Client: My target is a DUF1573 domain-containing protein from a Candidatus Rokubacteria bacterium: MSVMLIGLAMLAPASARGLAQTALARAEAQQAPGVRVEVRELKRTSGDTLTLRAVVVNDSDQKFKVAEGTSLSVPRIYLLDTANRRKYTVVRDEKAKCICSPSPMVKAKSRAEIWAKFGAPPEGVQKLTVVIPQFAPLENVPIRQ

My starting antibody Fv, numbered sequentially along each chain, is: VH: QVQLVQSGAEVKKPGSSVKVSCKASGGSLRIYRLSWVRQAPGQGLEWMGWIFSADDYTNYAQKFQGRVIITADESSNTAYMELNSLKSEDTAVYYCAKTEPERVGTLYQGSENPLDIWGQGTMVTVSS VL: DIVLTQTPLSLPVSLGDQASISCRSSQSLLDPNGLSELHWYLQKPGQSPKLLIYKISNRASGVPDRFSGSGSGTDFTLKISRVEAEDLGVYFCSQTQIDDRATFGAGTKLELK

Predicted structure:
Amino acid sequence: MSVMLIGLAMLAPASARGLAQTALARAEAQQAPGVRVEVRELKRTSGDTLTLRAVVVNDSDQKFKVAEGTSLSVPRIYLLDTANRRKYTVVRDEKAKCICSPSPMVKAKSRAEIWAKFGAPPEGVQKLTVVIPQFAPLENVPIRQ
Amino acid sequence: QVQLVQSGAEVKKPGSSVKVSCKASGGSLRIYRLSWVRQAPGQGLEWMGWIFSADDYTNYAQKFQGRVIITADESSNTAYMELNSLKSEDTAVYYCAKTEPERVGTLYQGSENPLDIWGQGTMVTVSS
Amino acid sequence: DIVLTQTPLSLPVSLGDQASISCRSSQSLLDPNGLSELHWYLQKPGQSPKLLIYKISNRASGVPDRFSGSGSGTDFTLKISRVEAEDLGVYFCSQTQIDDRATFGAGTKLELK
Repeated sequence: MSVMLIGLAMLAPASARGLAQTALARAEAQQAPGVRVEVRELKRTSGDTLTLRAVVVNDSDQKFKVAEGTSLSVPRIYLLDTANRRKYTVVRDEKAKCICSPSPMVKAKSRAEIWAKFGAPPEGVQKLTVVIPQFAPLENVPIRQ
Repeated sequence: QVQLVQSGAEVKKPGSSVKVSCKASGGSLRIYRLSWVRQAPGQGLEWMGWIFSADDYTNYAQKFQGRVIITADESSNTAYMELNSLKSEDTAVYYCAKTEPERVGTLYQGSENPLDIWGQGTMVTVSS
Repeated sequence: DIVLTQTPLSLPVSLGDQASISCRSSQSLLDPNGLSELHWYLQKPGQSPKLLIYKISNRASGVPDRFSGSGSGTDFTLKISRVEAEDLGVYFCSQTQIDDRATFGAGTKLELK
């Protein structure tokens, strides 16, 4: 998408410079109107892992808790390779601590980043469904380098 | 090496409840998905549900939803299965069993692995 | 839920016989990497079940090589090349492929004639 900022241009949603990173996928919260999640990155990382980064955007007038239950982090995100019927869960260390971000309480009209690591799928797998509890599934999310 | 040791046999009346314990040794139960499976006399194996205590997450077989409560006490490294509103057809041996997590380098993830270690079983007899 | 149908339900043998036990799944358990979450357990009289074969064909620790598993899709087989007395008991197939829920076949009792 090209933006002609010089003299003429607001033809794509654009501006001065730095465009916000385009989401790879987005989903609405199932029980919280005005709350959505946007996947920003699903990337193969060292040690045969895959890293998900996402932003929870709260455009509502109420605060929103990202993690379910008593969790201080986001351990119940999972990935599905529906074509190959394989599920990937957040990896953990020897003490069962997830390799994942803290669980934010997202204030009204605010946003917060979350991230988690998974075991990487085989190299031929190019997309996955991302399931973040409380949100509709995010299908066909591409895996990047 | 993980071992699972269950509480002793129980005799119960119809309409009552039973709570069977499963104590893990040789490793923290936080890192294992722990299932309960029962076997009525002369019958096959019937999965009841599992718990993953690190997430406070349970999954129950539909047949037992509403009657079974699976919990864990991490300080004592012990899981529990409580079955309410007992009937004579609940007479069975009740087993706990764990799933080994999948390794990813020095890390691990939850798994579709088999139930590799089983407790010794707890006979629960429901009779009037 | 996935239904696993075992045949036969009873398998009388003499020691030294070859034995073959079938497990059929109501739905395909295909794994694109050649692995399915189909497992076999042996329960000896008075004992807990013990894992025998996992993911179709992998022997659990300490399981003799006279046990082998095979199959794909909906049809799976456990084979014992020469039955020994310690092999007597009930064999169960099990799957954990769908929704992290386990199901079990009804069992096959391997017993002496």

Consultant: Every structure and binding outcome here is computed rather than measured.

Client: Does heavy D55S leave predicted binding better or worse?

Consultant: Much worse. In CDR-H2, D55 rests against target P75 and forms a salt bridge with target R92. Serine is shorter and uncharged, and the variant has no reliable pose, which suggests that this charge pair helps anchor the antibody.

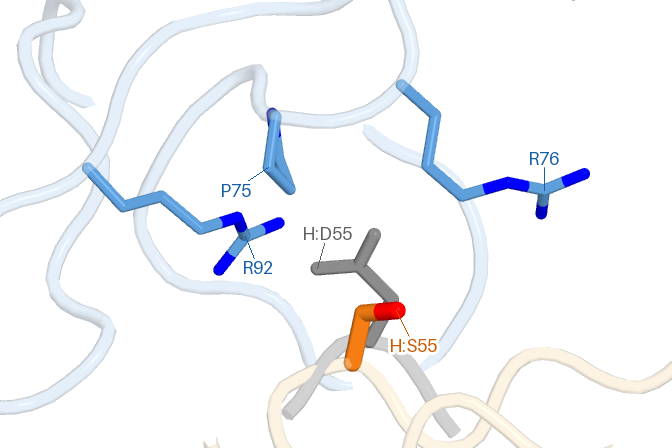
Heavy D55S is overlaid on the starting pose near target P75, R76 and R92, with the old side chain gray, the new one orange and target residues blue. Only one of the repeated predictions is pictured each time, with dashes for its possible hydrogen bonds; the discussion ignores those that don't recur across predictions.

Client: Is modelled binding enhanced by heavy D56S?

Consultant: No, it is essentially unaltered. Neither aspartate nor serine at this CDR-H2 position keeps a stable contact with the target, so this charge appears dispensable. The starting design remains the baseline.

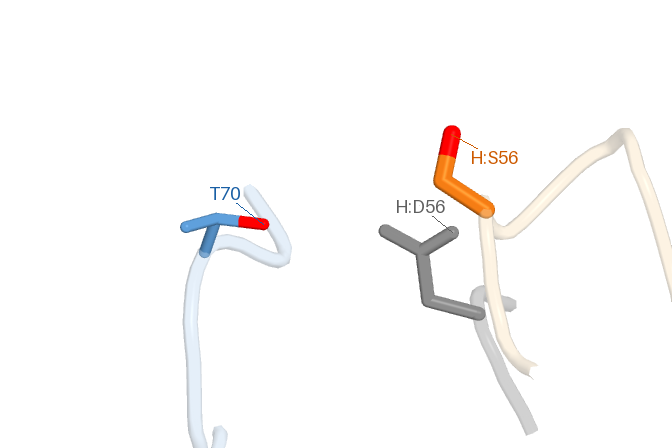
Heavy D56S is shown with target T70.

Client: Does heavy V104R improve predicted recognition?

Consultant: No, recognition is about the same. V104, in CDR-H3, lies against target V91 and G119. Arginine keeps G119, and gains a salt bridge with target D48 and a hydrogen bond to the target A120 backbone. But it approaches the positive target R86, and the pose shifts, parting heavy L107 from target R92 and heavy Y108 from target D93. Gains and losses seem to cancel.

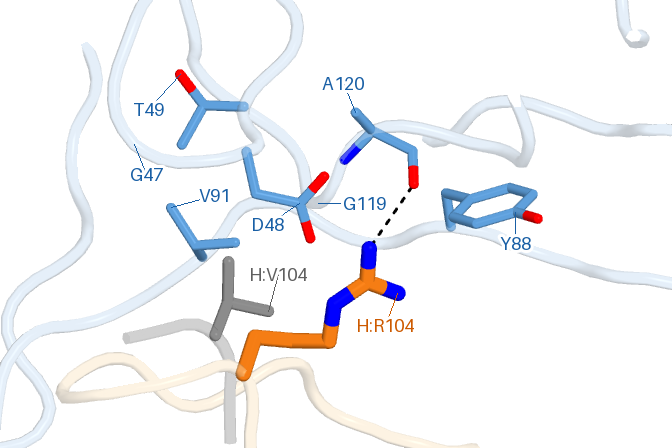
Heavy V104R is shown with target D48, V91, G119 and A120.

Client: Should I expect heavy V104I to boost binding?

Consultant: No, expect little change. The larger isoleucine leans on target D48 instead of V91 and G119, while heavy L107 loses its packing against target R92. The extra carbon seems tolerated but unrewarded.

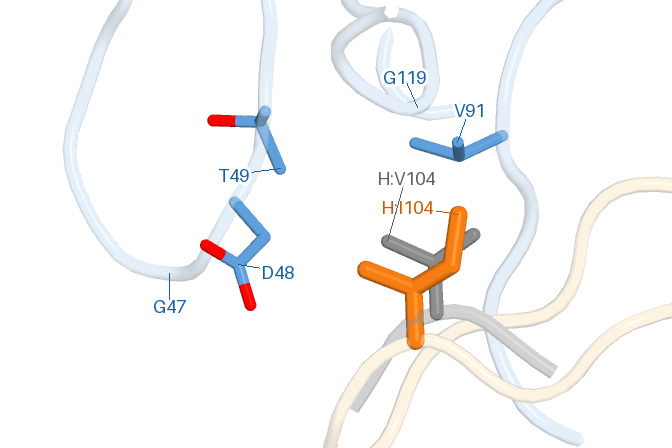
Heavy V104I is shown with target D48, V91 and G119.

Client: Is predicted binding lower or higher after heavy V104A?

Consultant: Lower, and the pose becomes uncertain. Alanine's lone methyl group probably cannot fill the space that valine occupies against target V91 and G119.

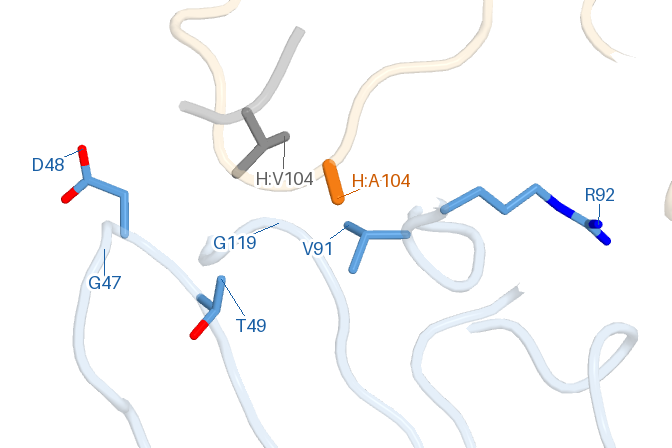
Heavy V104A is overlaid on the starting pose near target V91 and G119.

Client: How does heavy Y108L alter the modelled interaction?

Consultant: It is greatly diminished, with no dependable pose. Y108, in CDR-H3, makes a backbone-to-backbone hydrogen bond with target R92 and lies against target D93 and E94. Leucine offers the same backbone groups, so the likely problem is losing the broad, flat ring.

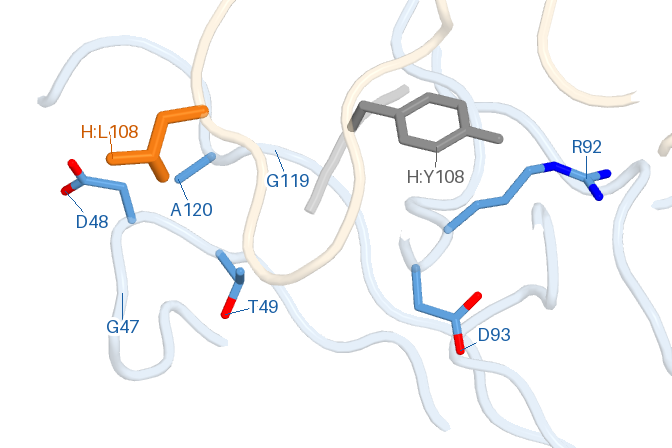
Heavy Y108L is overlaid on the starting pose near target R92 and D93.

Client: Does heavy Y108W make predicted binding better or worse?

Consultant: Neither; it looks about equal. Tryptophan keeps the backbone bond to target R92, packs against target R92 and A96 rather than D93 and E94, and hydrogen-bonds to the D93 backbone. Taken with leucine, this suggests that an aromatic ring matters more than tyrosine's hydroxyl.

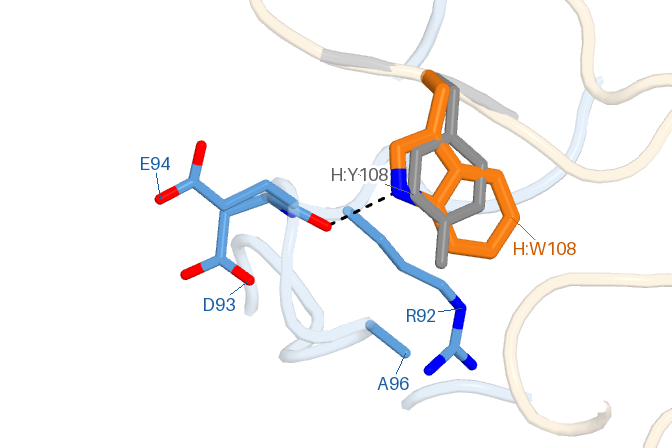
Heavy Y108W is shown with target R92, D93, E94 and A96.

Client: Is predicted binding enhanced by heavy D55S, heavy E102M and light D100E together?

Consultant: No, it is diminished, and no clear pose emerges. In the baseline, these residues form salt bridges with target R92, R86 and K87, respectively. The heavy substitutions remove two charges, while the light one lengthens an acid. D55S is harmful alone and may contribute, but the other effects cannot be separated.

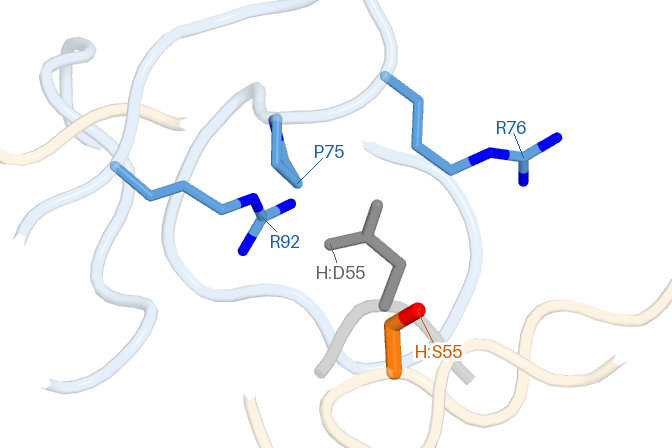
Heavy D55S, one of this variant's substitutions, is overlaid on the starting pose near target P75, R76 and R92.

Client: Does light D100Q improve modelled recognition?

Consultant: Yes, recognition improves, and this variant becomes the baseline. D100, in CDR-L3, gives up its salt bridge with target K87, and the neutral glutamine finds no lasting contact. The pose shifts, bringing light L35 against target R85 and taking light P32 off target N84. The benefit may come from that repositioning, though the contacts do not fully explain it.

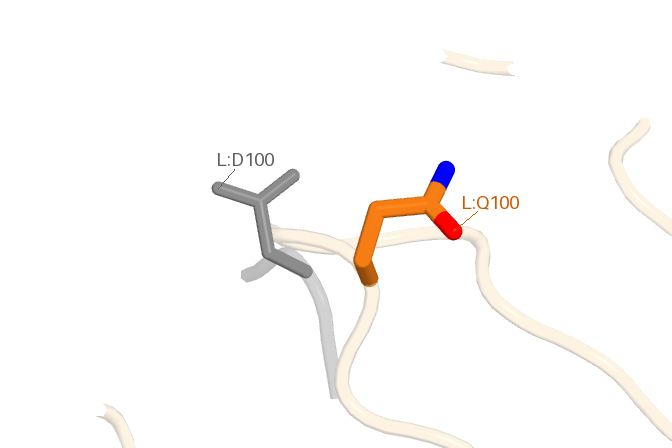
Light D100Q is shown with the previous binder overlaid on the new pose and no target residue close enough to draw.

Client: Should I expect a boost from heavy E112F?

Consultant: No, expect a steep decline, with no settled pose. E112, in CDR-H3, only grazes target K87, so direct contact explains little. An acid may suit this positively charged stretch better than a bulky hydrophobic ring, or may help shape the loop.

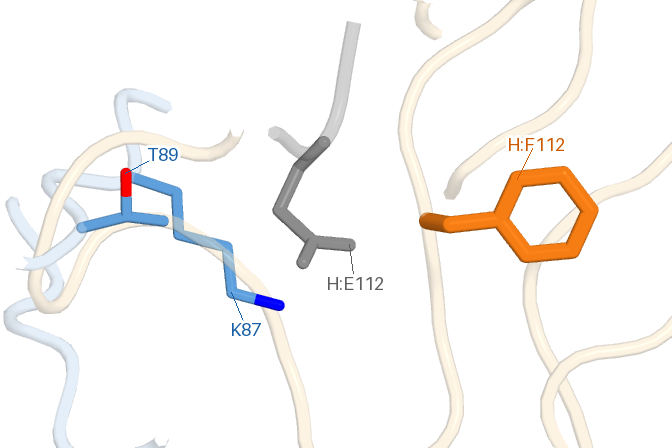
Heavy E112F is overlaid on the baseline pose near target K87 and T89.

Client: Is predicted binding lower or higher with heavy Y57K, E102S and Q109L combined?

Consultant: Far lower, without a convincing pose. In the baseline, Y57 lies against target R76, E102 pairs with target R86, and Q109 touches target V91 and hydrogen-bonds to the target G119 backbone. Lysine could repel R76, serine lacks the charge, and leucine's side chain cannot hydrogen-bond. No single substitution can be blamed.

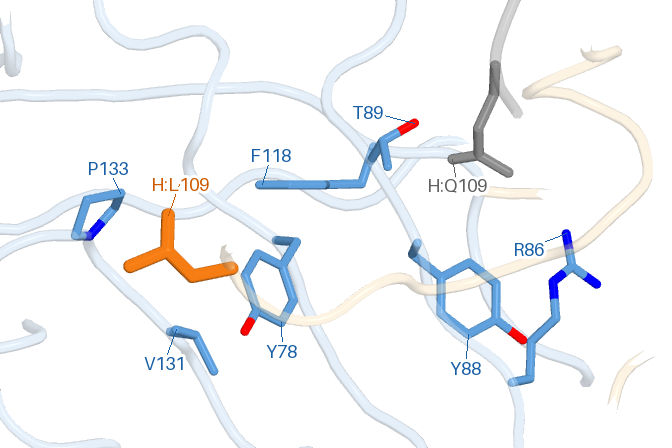
Heavy Q109L, one of this variant's substitutions, is overlaid on the baseline pose near target Y88, T89 and F118.

Client: What does heavy G110Q do to the predicted interaction?

Consultant: It enhances it, giving a new baseline that also keeps light D100Q. G110, in CDR-H3, makes a backbone hydrogen bond to target T89. Glutamine preserves this and adds side-chain packing against T89. Elsewhere, heavy D55 gains a backbone hydrogen bond to target R76, and light D99 a salt bridge with target K87. Replacing flexible glycine may also steady the loop.

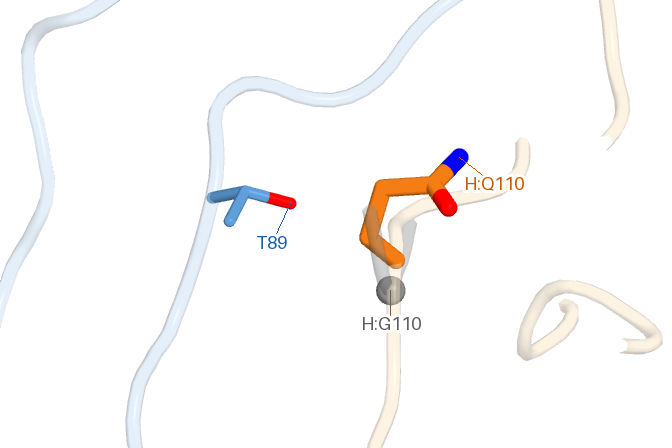
Heavy G110Q is shown with target T89.

Client: Do heavy D55K, heavy L107K and light I98E together leave modelled binding better or worse?

Consultant: Much worse, with no trustworthy pose. D55K turns the partner of target R92 into a like charge. L107K puts a charge where leucine nestles among target V91, R92, D93 and I99. Light I98E replaces a hydrophobic contact with target R85 by an acid. Both lysines look unsuitable, but their individual effects are unknown.

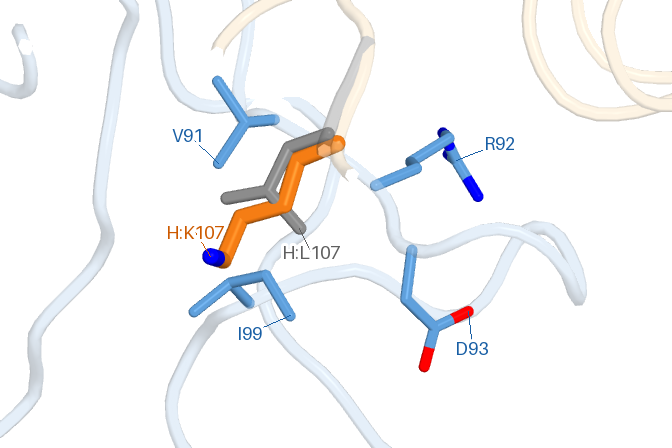
Heavy L107K, one of this variant's substitutions, is shown with target V91, R92, D93 and I99.

Client: Is predicted binding enhanced by light I98L?

Consultant: No, it is practically unchanged, so the baseline stands. This CDR-L3 residue trades packing against target R85 for K87, while light D99 loses its salt bridge with K87. Either hydrophobic shape seems acceptable beside these long basic side chains.

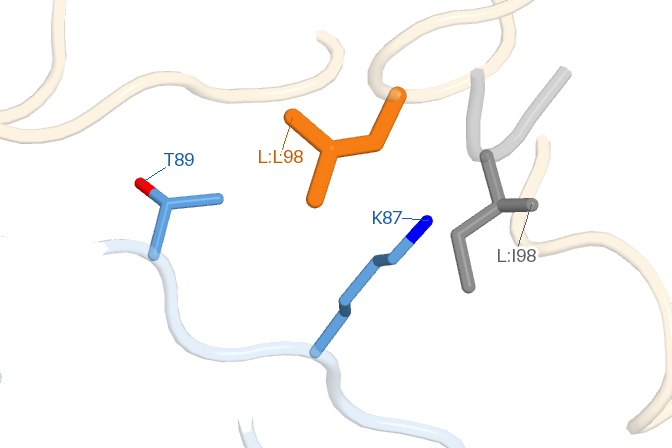
Light I98L is shown near target K87 and T89, with the baseline binder overlaid on the new pose.

Client: Do heavy R30G, heavy E102R and light L29S together improve predicted recognition?

Consultant: Yes, it improves, and all three join the baseline. In CDR-H1, R30G loses a hydrogen bond to the target K95 backbone and most contact with target A96. In CDR-H3, E102R swaps the salt bridge with target R86 for a nearby like charge. In CDR-L1, L29S loses a faint contact with target R85.

The gains appear elsewhere. Heavy Q109 leaves the target G119 backbone to hydrogen-bond with the target T89 backbone and pack against that residue, and light L35 forms a backbone-to-backbone bond with R85. This rearrangement may outweigh the losses, but no one substitution can take the credit.

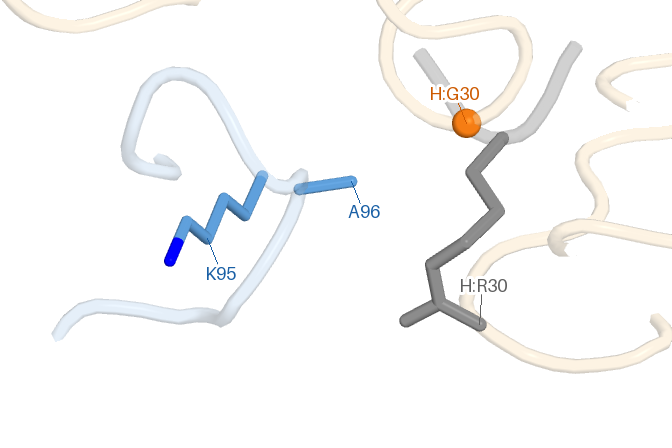
Heavy R30G, one of this variant's substitutions, is shown with target K95 and A96.

Client: Should I expect heavy V104T to boost binding?

Consultant: No, expect a decline. Threonine is about valine's size but polar, and it rests on target D48 instead of V91 and G119. Heavy L107 loses its packing on target R92, heavy Q109 its packing on target T89, and light L35 its backbone bond with target R85. The position seems to need enough nonpolar bulk, which valine, isoleucine and arginine's long stem supply, but alanine and threonine do not.

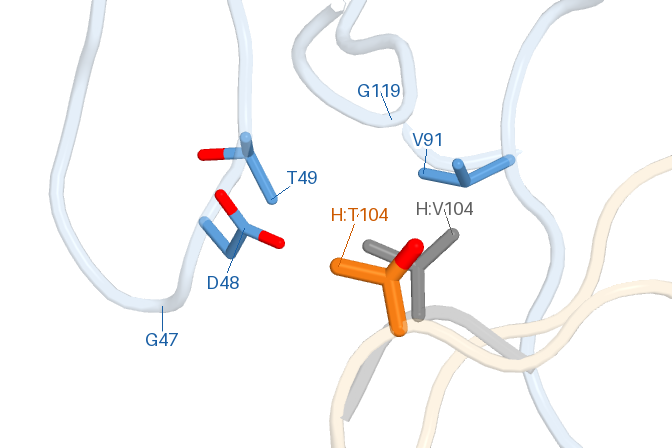
Heavy V104T is shown with target D48, V91 and G119.

Client: Is modelled binding lower or higher after heavy Q110P?

Consultant: Much lower. Glutamine's backbone bond and packing with target T89 give way to glancing contacts with target T89, V90 and R92. Heavy Q109 also loses target V91, and light L35 its backbone bond with target R85. Unlike glycine and glutamine, proline has no backbone NH and restricts the loop's shape, which probably disrupts the pairing.

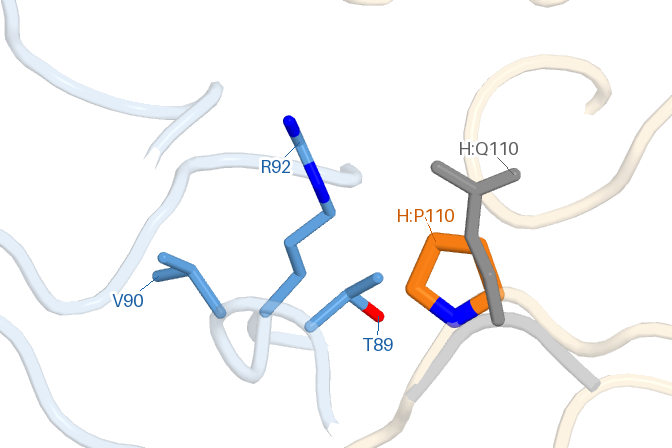
Heavy Q110P is shown with target T89, V90 and R92.

Client: Which design is best overall?

Consultant: The one with heavy R30G, E102R and G110Q and light L29S and D100Q. It has a confidently modelled interface and is predicted to bind far better than the start. Its sequence is: VH: QVQLVQSGAEVKKPGSSVKVSCKASGGSLGIYRLSWVRQAPGQGLEWMGWIFSADDYTNYAQKFQGRVIITADESSNTAYMELNSLKSEDTAVYYCAKTEPRRVGTLYQQSENPLDIWGQGTMVTVSS VL: DIVLTQTPLSLPVSLGDQASISCRSSQSSLDPNGLSELHWYLQKPGQSPKLLIYKISNRASGVPDRFSGSGSGTDFTLKISRVEAEDLGVYFCSQTQIDQRATFGAGTKLELK

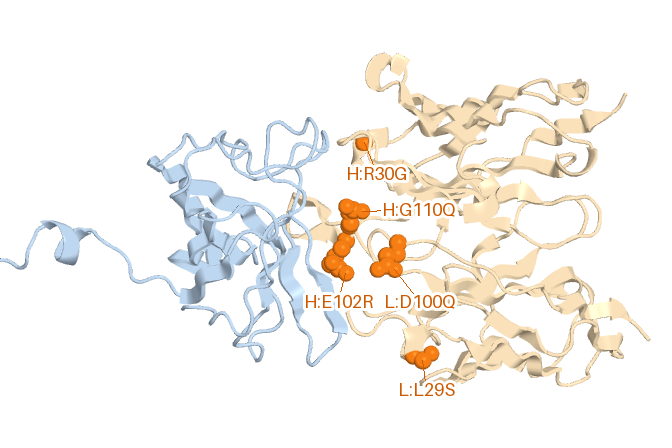
The final complex shows the target in pale blue, the binder in pale orange and side chains that differ from the start as orange spheres.

Client: What does this target want from a binder?

Consultant: The predictions favor a CDR-H3 that runs along target T89 to E94, with backbone bonds from heavy Y108 to R92 and heavy Q110 to T89. They favor an aromatic ring at heavy 108, glutamine at heavy 110 and nonpolar bulk at heavy 104, near target V91 and G119. Heavy L107 and Q109 also pack centrally, though neither is varied alone.

Around that core, they favor acids facing the target's basic residues: heavy D55 with R92, heavy E112 with R86 and, less critically, light D99 with K87. Light L35 adds a backbone bond to target R85. Not every salt bridge is worth keeping, since glutamine is preferred at light 100 and the best design does without heavy E102.

In the heavy chain, the predictions argue against removing the acid at 55, alanine or threonine at 104, leucine at 108, proline at 110 and phenylalanine at 112.